The target is a Nudix hydrolase domain-containing protein from Katanobacteria.

Target sequence: MVRKSPTLAVRAVISRRSYKVLLLQRTNSRTHGPGLWEVPGGMIQSGEPIVVALKREIKEETGLIIYPRSAEPLTFVSPASSEDRLVELIFRCKRVRGEKVKLSPEHQAFRWVKVEAALDLKLTPTARELMEFLLE

Starting nanobody, numbered sequentially along the chain: QVQLVETGGGLVQPGGSLKLSCAASGSLSSFFMMGWYRQAPGKQRELVATMVSGFPPTSEDSVKGRFTISRDNAKNTVYLQMNSLKPEDTAVYYCNALPLFIRGKNYWGQGTQVTVSS

Predicted structure:
Amino acid sequence: MVRKSPTLAVRAVISRRSYKVLLLQRTNSRTHGPGLWEVPGGMIQSGEPIVVALKREIKEETGLIIYPRSAEPLTFVSPASSEDRLVELIFRCKRVRGEKVKLSPEHQAFRWVKVEAALDLKLTPTARELMEFLLE
Amino acid sequence: QVQLVETGGGLVQPGGSLKLSCAASGSLSSFFMMGWYRQAPGKQRELVATMVSGFPPTSEDSVKGRFTISRDNAKNTVYLQMNSLKPEDTAVYYCNALPLFIRGKNYWGQGTQVTVSS
Repeated sequence: MVRKSPTLAVRAVISRRSYKVLLLQRTNSRTHGPGLWEVPGGMIQSGEPIVVALKREIKEETGLIIYPRSAEPLTFVSPASSEDRLVELIFRCKRVRGEKVKLSPEHQAFRWVKVEAALDLKLTPTARELMEFLLE
Repeated sequence: QVQLVETGGGLVQPGGSLKLSCAASGSLSSFFMMGWYRQAPGKQRELVATMVSGFPPTSEDSVKGRFTISRDNAKNTVYLQMNSLKPEDTAVYYCNALPLFIRGKNYWGQGTQVTVSS
């Protein structure tokens, strides 16, 4: 064994009117980042196309249905604290189906928040880096 | 500043083929993710094919088996080979590229028109 490829995740910046983005609060029982706010998303499964992973994770975590072919790449982040060599691909999604967010057991709250206001929340390292990127 | 320029569009009959080119002003090794999108009249721009460094290229289901994304690092060019073209493939095709660095911005080309008609 010489090298291990990085772990790849996808996340969606889901925007609505008044330039609000969706953030989810991790449950207090989570091993990593308990109670921290994050952008919806998660790990790509083995052999899974990137846009399929994006749609799946968003539906699982929020009940919302994004149109993943219209999701556009925004940036990527690799948190300095990641021991798993995690690379997170970030997509912007402006259109979504579903009226109400329905959380999975992985999250305890959600907010639609302006990017500036999001910086006042206790964010995961990835979410903080991304909110700062969006304000640049 | 990165510039992307698409070429190779045109008018083609159904069943025909075209190869689109996207010339980059910098080295392709500077990009983490590259892709082709298209926008038909009155529709949203949508993904056609994508290439992420270290992963196999993928194509959207409606063009799977017909369109293939590839790259030539020596020419700093990304390609979209389009076979078995159908009238519904008519659109402006855009190249995009995401730089290989944290917080890099995604870049878009100006687009090239593909028209599939008798």

All structures and binding outcomes here are computed predictions, not measurements.

The first candidate is L100P+F101Y+R103S+G104K, in the binder's CDR3, and predicted affinity falls relative to the starting design, which serves as the template. Binder R103 forms salt bridges with target E132 and E136, packs against E129 and F133, and hydrogen bonds to T75 and E129, whereas serine only grazes T75 and F133. Binder K104 loses the glycine's backbone hydrogen bond to target T75, and the pose shifts. These losses probably matter, though no single change can be blamed.

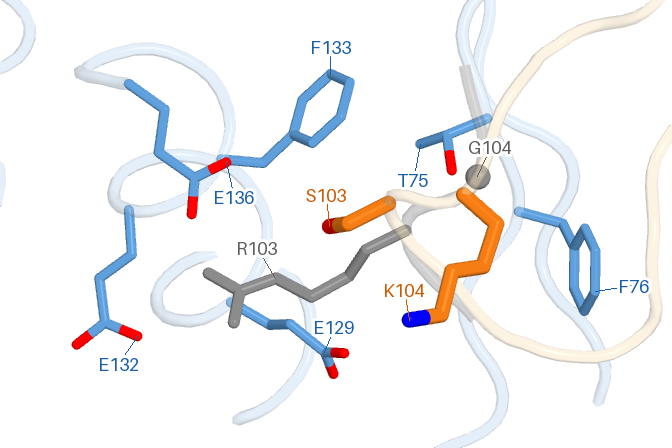
R103S and G104K near target T75, E132, F133 and E136, with old side chains gray, new ones orange and target residues blue. In every panel, a dashed line is a polar contact in that particular model; the description keeps to bonds found in a majority of the models.

Modelling says N96M+L98V+F101Y+R103K greatly weakens the interface. In the template, binder L98 rests on target T75 and F76, while binder N96 and F101 are peripheral. Lysine keeps the charge at binder position 103 but offers fewer hydrogen bonds than arginine. No reliable pose emerges, so the cause stays open.

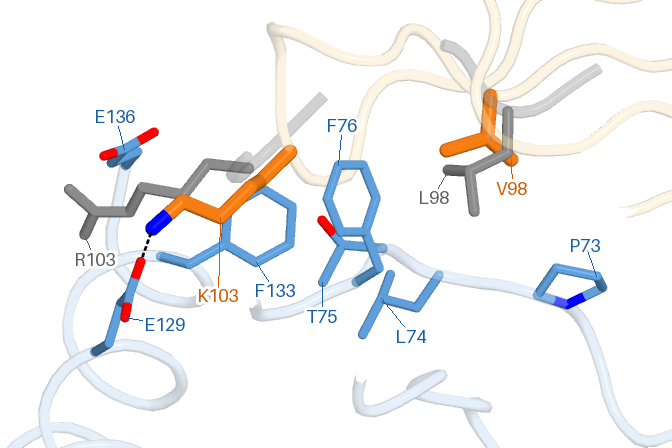
R103K and L98V near target T75, F76, E129, F133 and E136.

Carrying F32Y in CDR1, the binder is predicted to bind worse than the template. The phenylalanine sits against target F76, V87 and L89. Tyrosine keeps the latter two but trades F76 for L8, and binder R103 loses its salt bridge to target E132. A hydroxyl may be a poor fit for this hydrophobic patch.

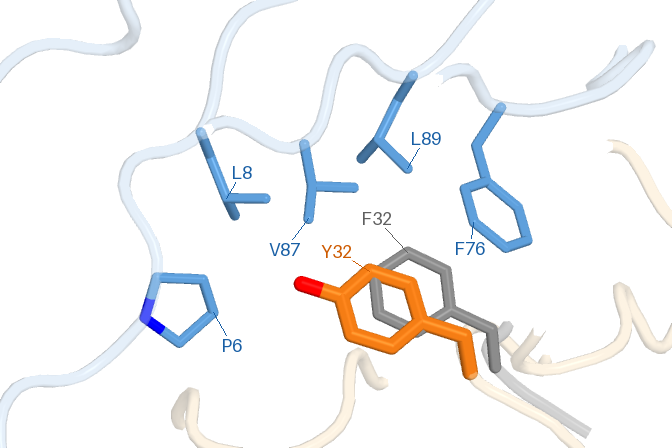
F32Y beside target L8, F76, V87 and L89.

The complex bearing L98F+F101V+I102F+G104D in CDR3 is expected to be far looser than with the template. Binder L98, I102 and G104 normally line the target's T75 to S78 stretch, and all three become bulkier. Crowding is plausible, but there is no dependable structure to check.

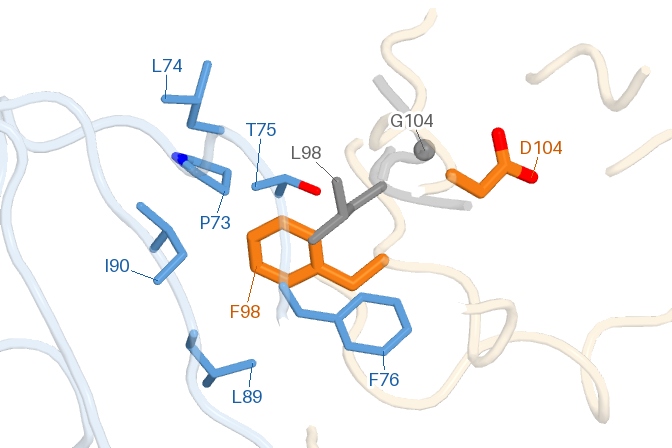
L98F and G104D near target P73, L74, T75 and F76.

With F55Y+N96D+I102Q+N106M in place, the binder is predicted to bind much worse. In the template, binder F55 in CDR2 contacts target L8, binder I102 lies along target F76 to S78, and binder N106 hydrogen bonds to the backbone of target P73. The candidate's placement is too uncertain to show which change matters.

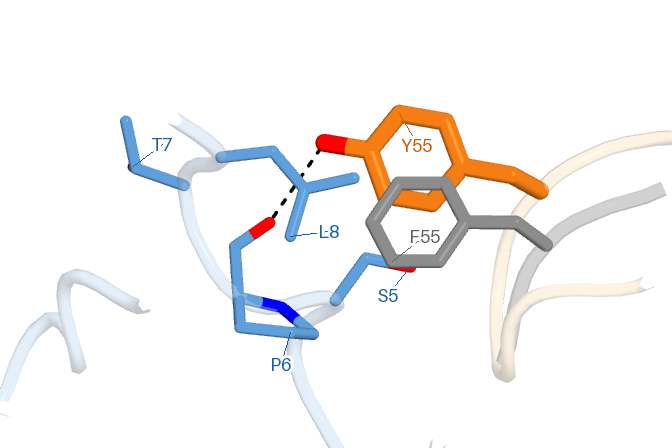
F55Y near target S5, P6, T7 and L8.

The next candidate is L98F alone, and computed affinity decreases. It puts a rigid ring where the binder's leucine meets target T75 and F76. The ring may be too large, though the prediction settles on no clear pose.

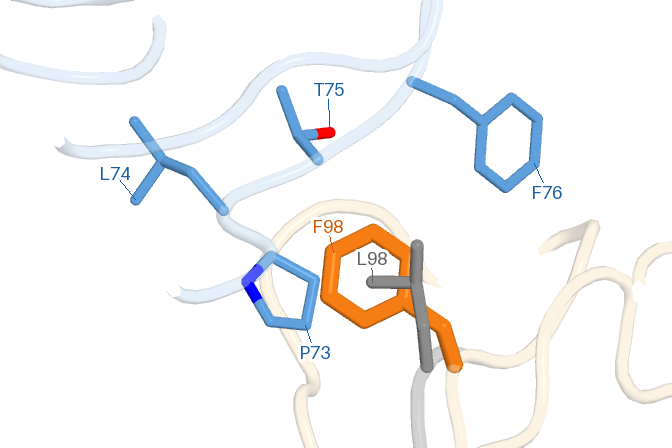
L98F beside target P73, L74, T75 and F76.

Modelling says L98A sharply weakens the interface, and again the binder cannot be placed reliably. Alanine is probably too short to cover target T75 and F76 as leucine does.

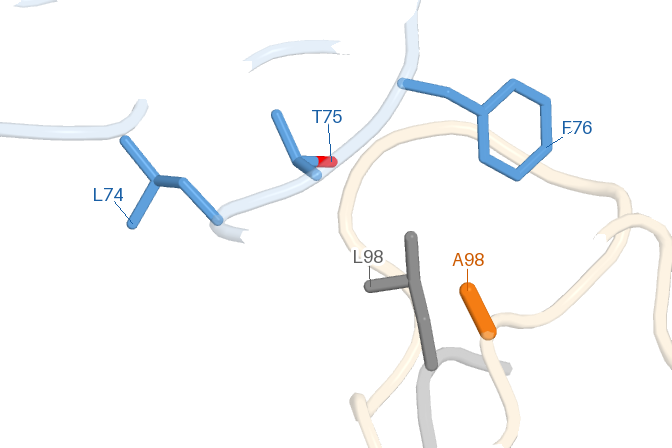
L98A beside target L74, T75 and F76.

Carrying R103I, the binder is expected to bind far worse than the template. Isoleucine cannot pair with the target's acidic E132 and E136, and its branching may disturb the loop. Without a trustworthy pose, both explanations are inferences.

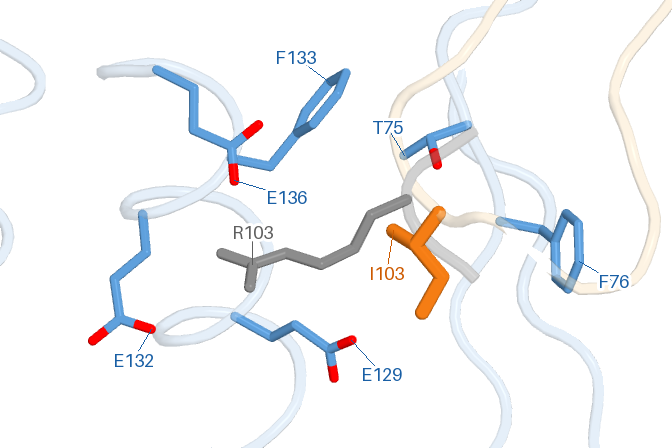
R103I near target T75, E129, E132, F133 and E136.

The complex bearing L98V is predicted to be much looser, with no convincing pose. Valine is hydrophobic but shorter than leucine and branches closer to the backbone. With larger and smaller replacements both faring poorly, target T75 and F76 seem to call for leucine's particular shape.

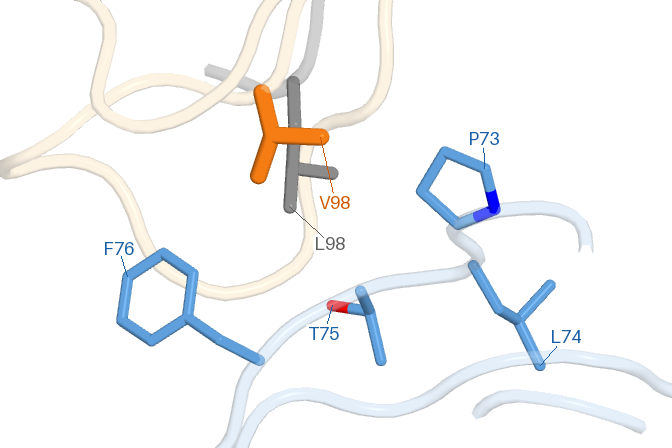
L98V beside target P73, L74, T75 and F76.

With F101Y alone, the binder is predicted to bind better, and this candidate becomes the template. Either ring only brushes target F76, so direct contacts do not explain the gain. Binder N106 does acquire a backbone-to-backbone hydrogen bond with target L74, suggesting that CDR3 settles differently against the strand. The earlier candidates containing F101Y were evidently held back by their other changes.

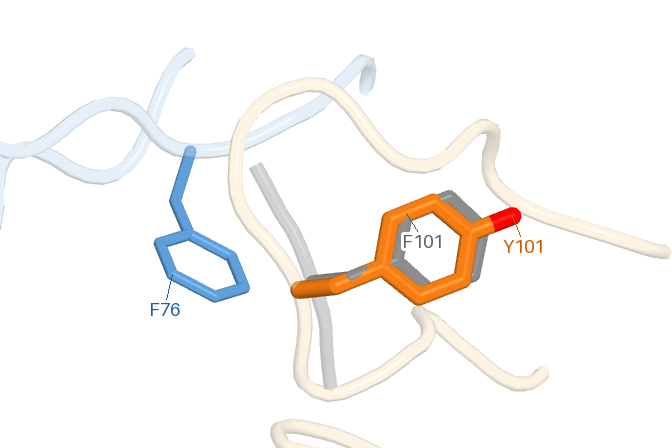
F101Y near target F76.

The next candidate is F32L, and predicted affinity rises, so it is carried forward with F101Y. In the template, the binder's phenylalanine touches target L8, F76 and V87, while leucine contacts F76, V87 and L89. A compact, nonpolar side chain may suit this patch better than either aromatic ring. The gain comes despite small losses elsewhere, including a backbone hydrogen bond between binder R103 and target F76.

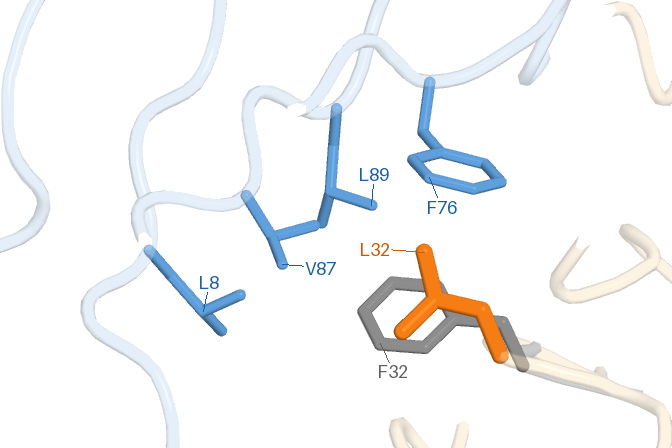
F32L beside target L8, F76, V87 and L89.

Modelling says L98F, now on the updated template, severely weakens the interface. Leucine's packing against target T75 and F76 again gives way to an uncertain pose, so the retained changes do not appear to make room for a ring.

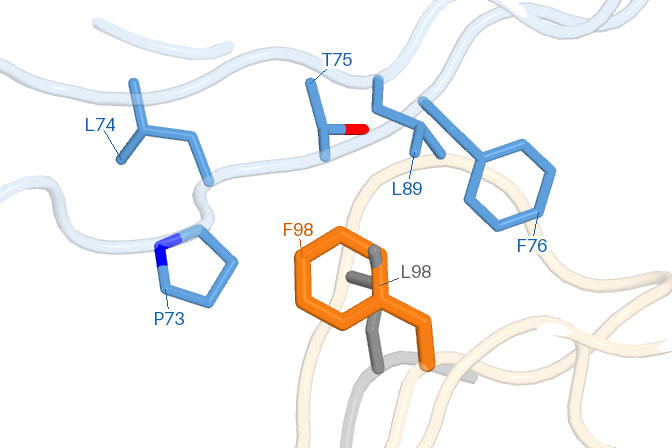
L98F near target P73, L74, T75, F76 and L89.

Carrying F55Y as its only new change, the binder is predicted to bind far worse than the template. The phenylalanine lies against target P6 and L8. Tyrosine contacts S5 and L8 and hydrogen bonds to the backbone of P6, while binder K105 loses touch with target F133. These modest differences do not explain so large a drop.

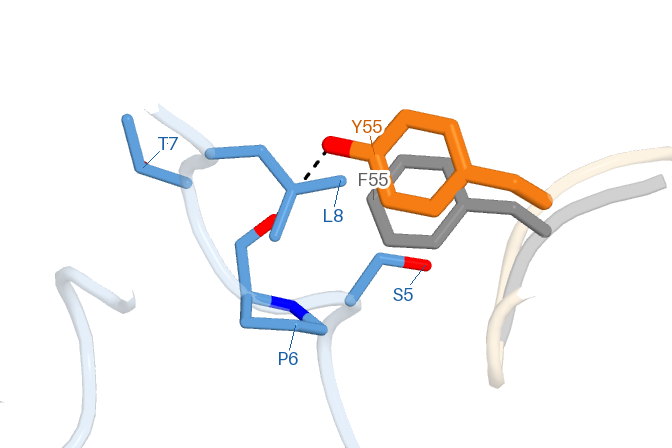
F55Y beside target S5, P6, T7 and L8.

The complex bearing N106A in CDR3 is expected to be about as tight as with the template, which stays unchanged. Alanine preserves both the packing on target P73 and L74 and the hydrogen bond to L74. That bond joins two backbones, which probably makes the asparagine side chain dispensable.

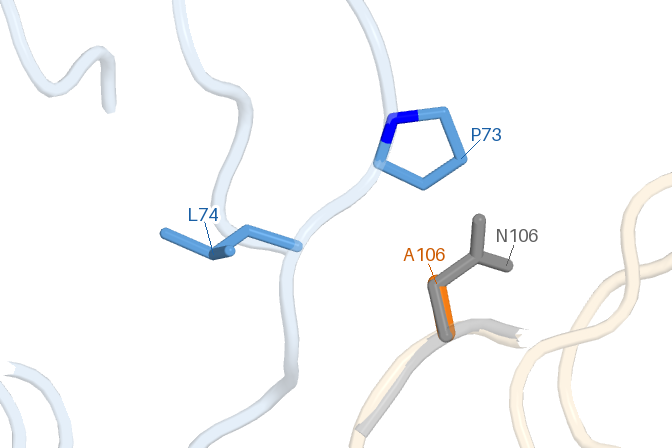
N106A beside target P73 and L74.

With M33W+F55Y+T58P+N106A in place, the binder is predicted to bind better, and all four changes enter the template. In CDR1, W33 keeps the methionine's contacts with target P73 and F91 and also reaches I50 and V51. In CDR2, P58 meets target P49 and V51, where threonine has no stable contact. Binder Y55 leaves target P6, hydrogen bonds to the backbone of L8 and packs against L8, I44 and I50. Binder A106 behaves as before.

Together the changes cover more hydrophobic surface around the start of the target's I50 helix, a plausible source of the gain. None can take sole credit, and the contrast with F55Y alone suggests that tyrosine depends on its companions.

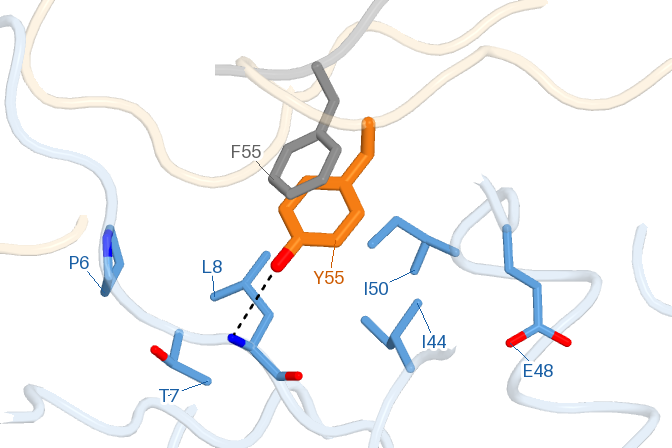
F55Y near target L8, I44 and I50, with the old binder laid onto the new pose.

The next candidate is Y55P, and computed affinity drops, so the template stands. Proline makes no lasting contact, giving up the hydrogen bond to target L8 and the packing on L8, I44 and I50. Neighbouring binder P56 also loses target G47, E48 and P49. The tyrosine seems to help hold this part of CDR2 against the target.

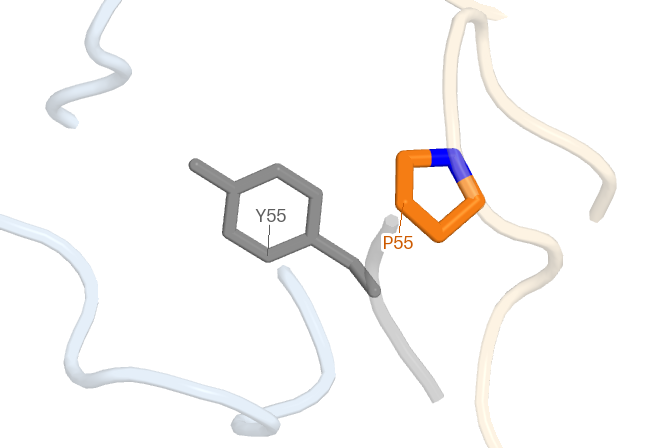
Y55P, with the old binder laid onto the new pose and no target residue close enough to be drawn.

The best design overall carries F32L+M33W+F55Y+T58P+F101Y+N106A. It is predicted to bind far better than the starting nanobody, with a confidently modelled interface.

Final sequence: QVQLVETGGGLVQPGGSLKLSCAASGSLSSFLWMGWYRQAPGKQRELVATMVSGYPPPSEDSVKGRFTISRDNAKNTVYLQMNSLKPEDTAVYYCNALPLYIRGKAYWGQGTQVTVSS

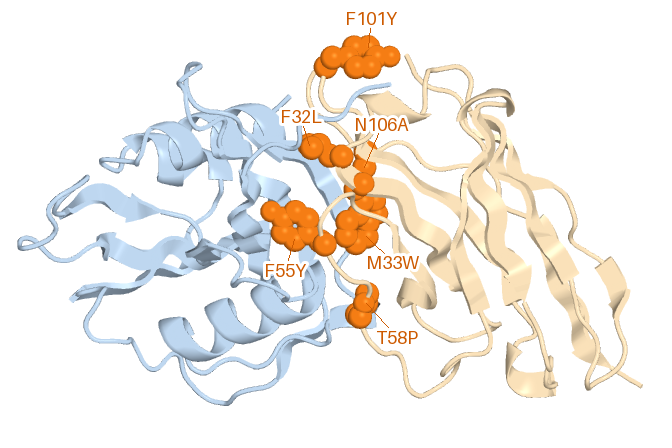
The final complex, with the target pale blue, the binder pale orange and side chains that differ from the start as orange spheres.

The predictions favor a binder whose CDR3 follows the target strand from P73 to F76. That means leucine at binder position 98, and backbone hydrogen bonds from binder G104 to target T75 and from binder position 106, where alanine suffices, to target L74. Arginine is favored at binder position 103, opposite target E136, and tyrosine at 101, although it makes little direct contact.

On the neighbouring hydrophobic surface, they favor leucine at binder position 32, against target F76 and L89. Binder W33, Y55 and P58 are favored as a set, covering target L8, I44, P49, I50, V51 and F91. The binder's framework also takes part, with R45 and E46 forming salt bridges to target E72 and R69, though these positions are untested.

The changes to avoid, on these predictions, are alanine, valine or phenylalanine at binder position 98, isoleucine at 103, tyrosine at 32, proline at 55, and tyrosine at 55 without its accompanying changes. Every candidate that alters several CDR3 residues at once also fares poorly.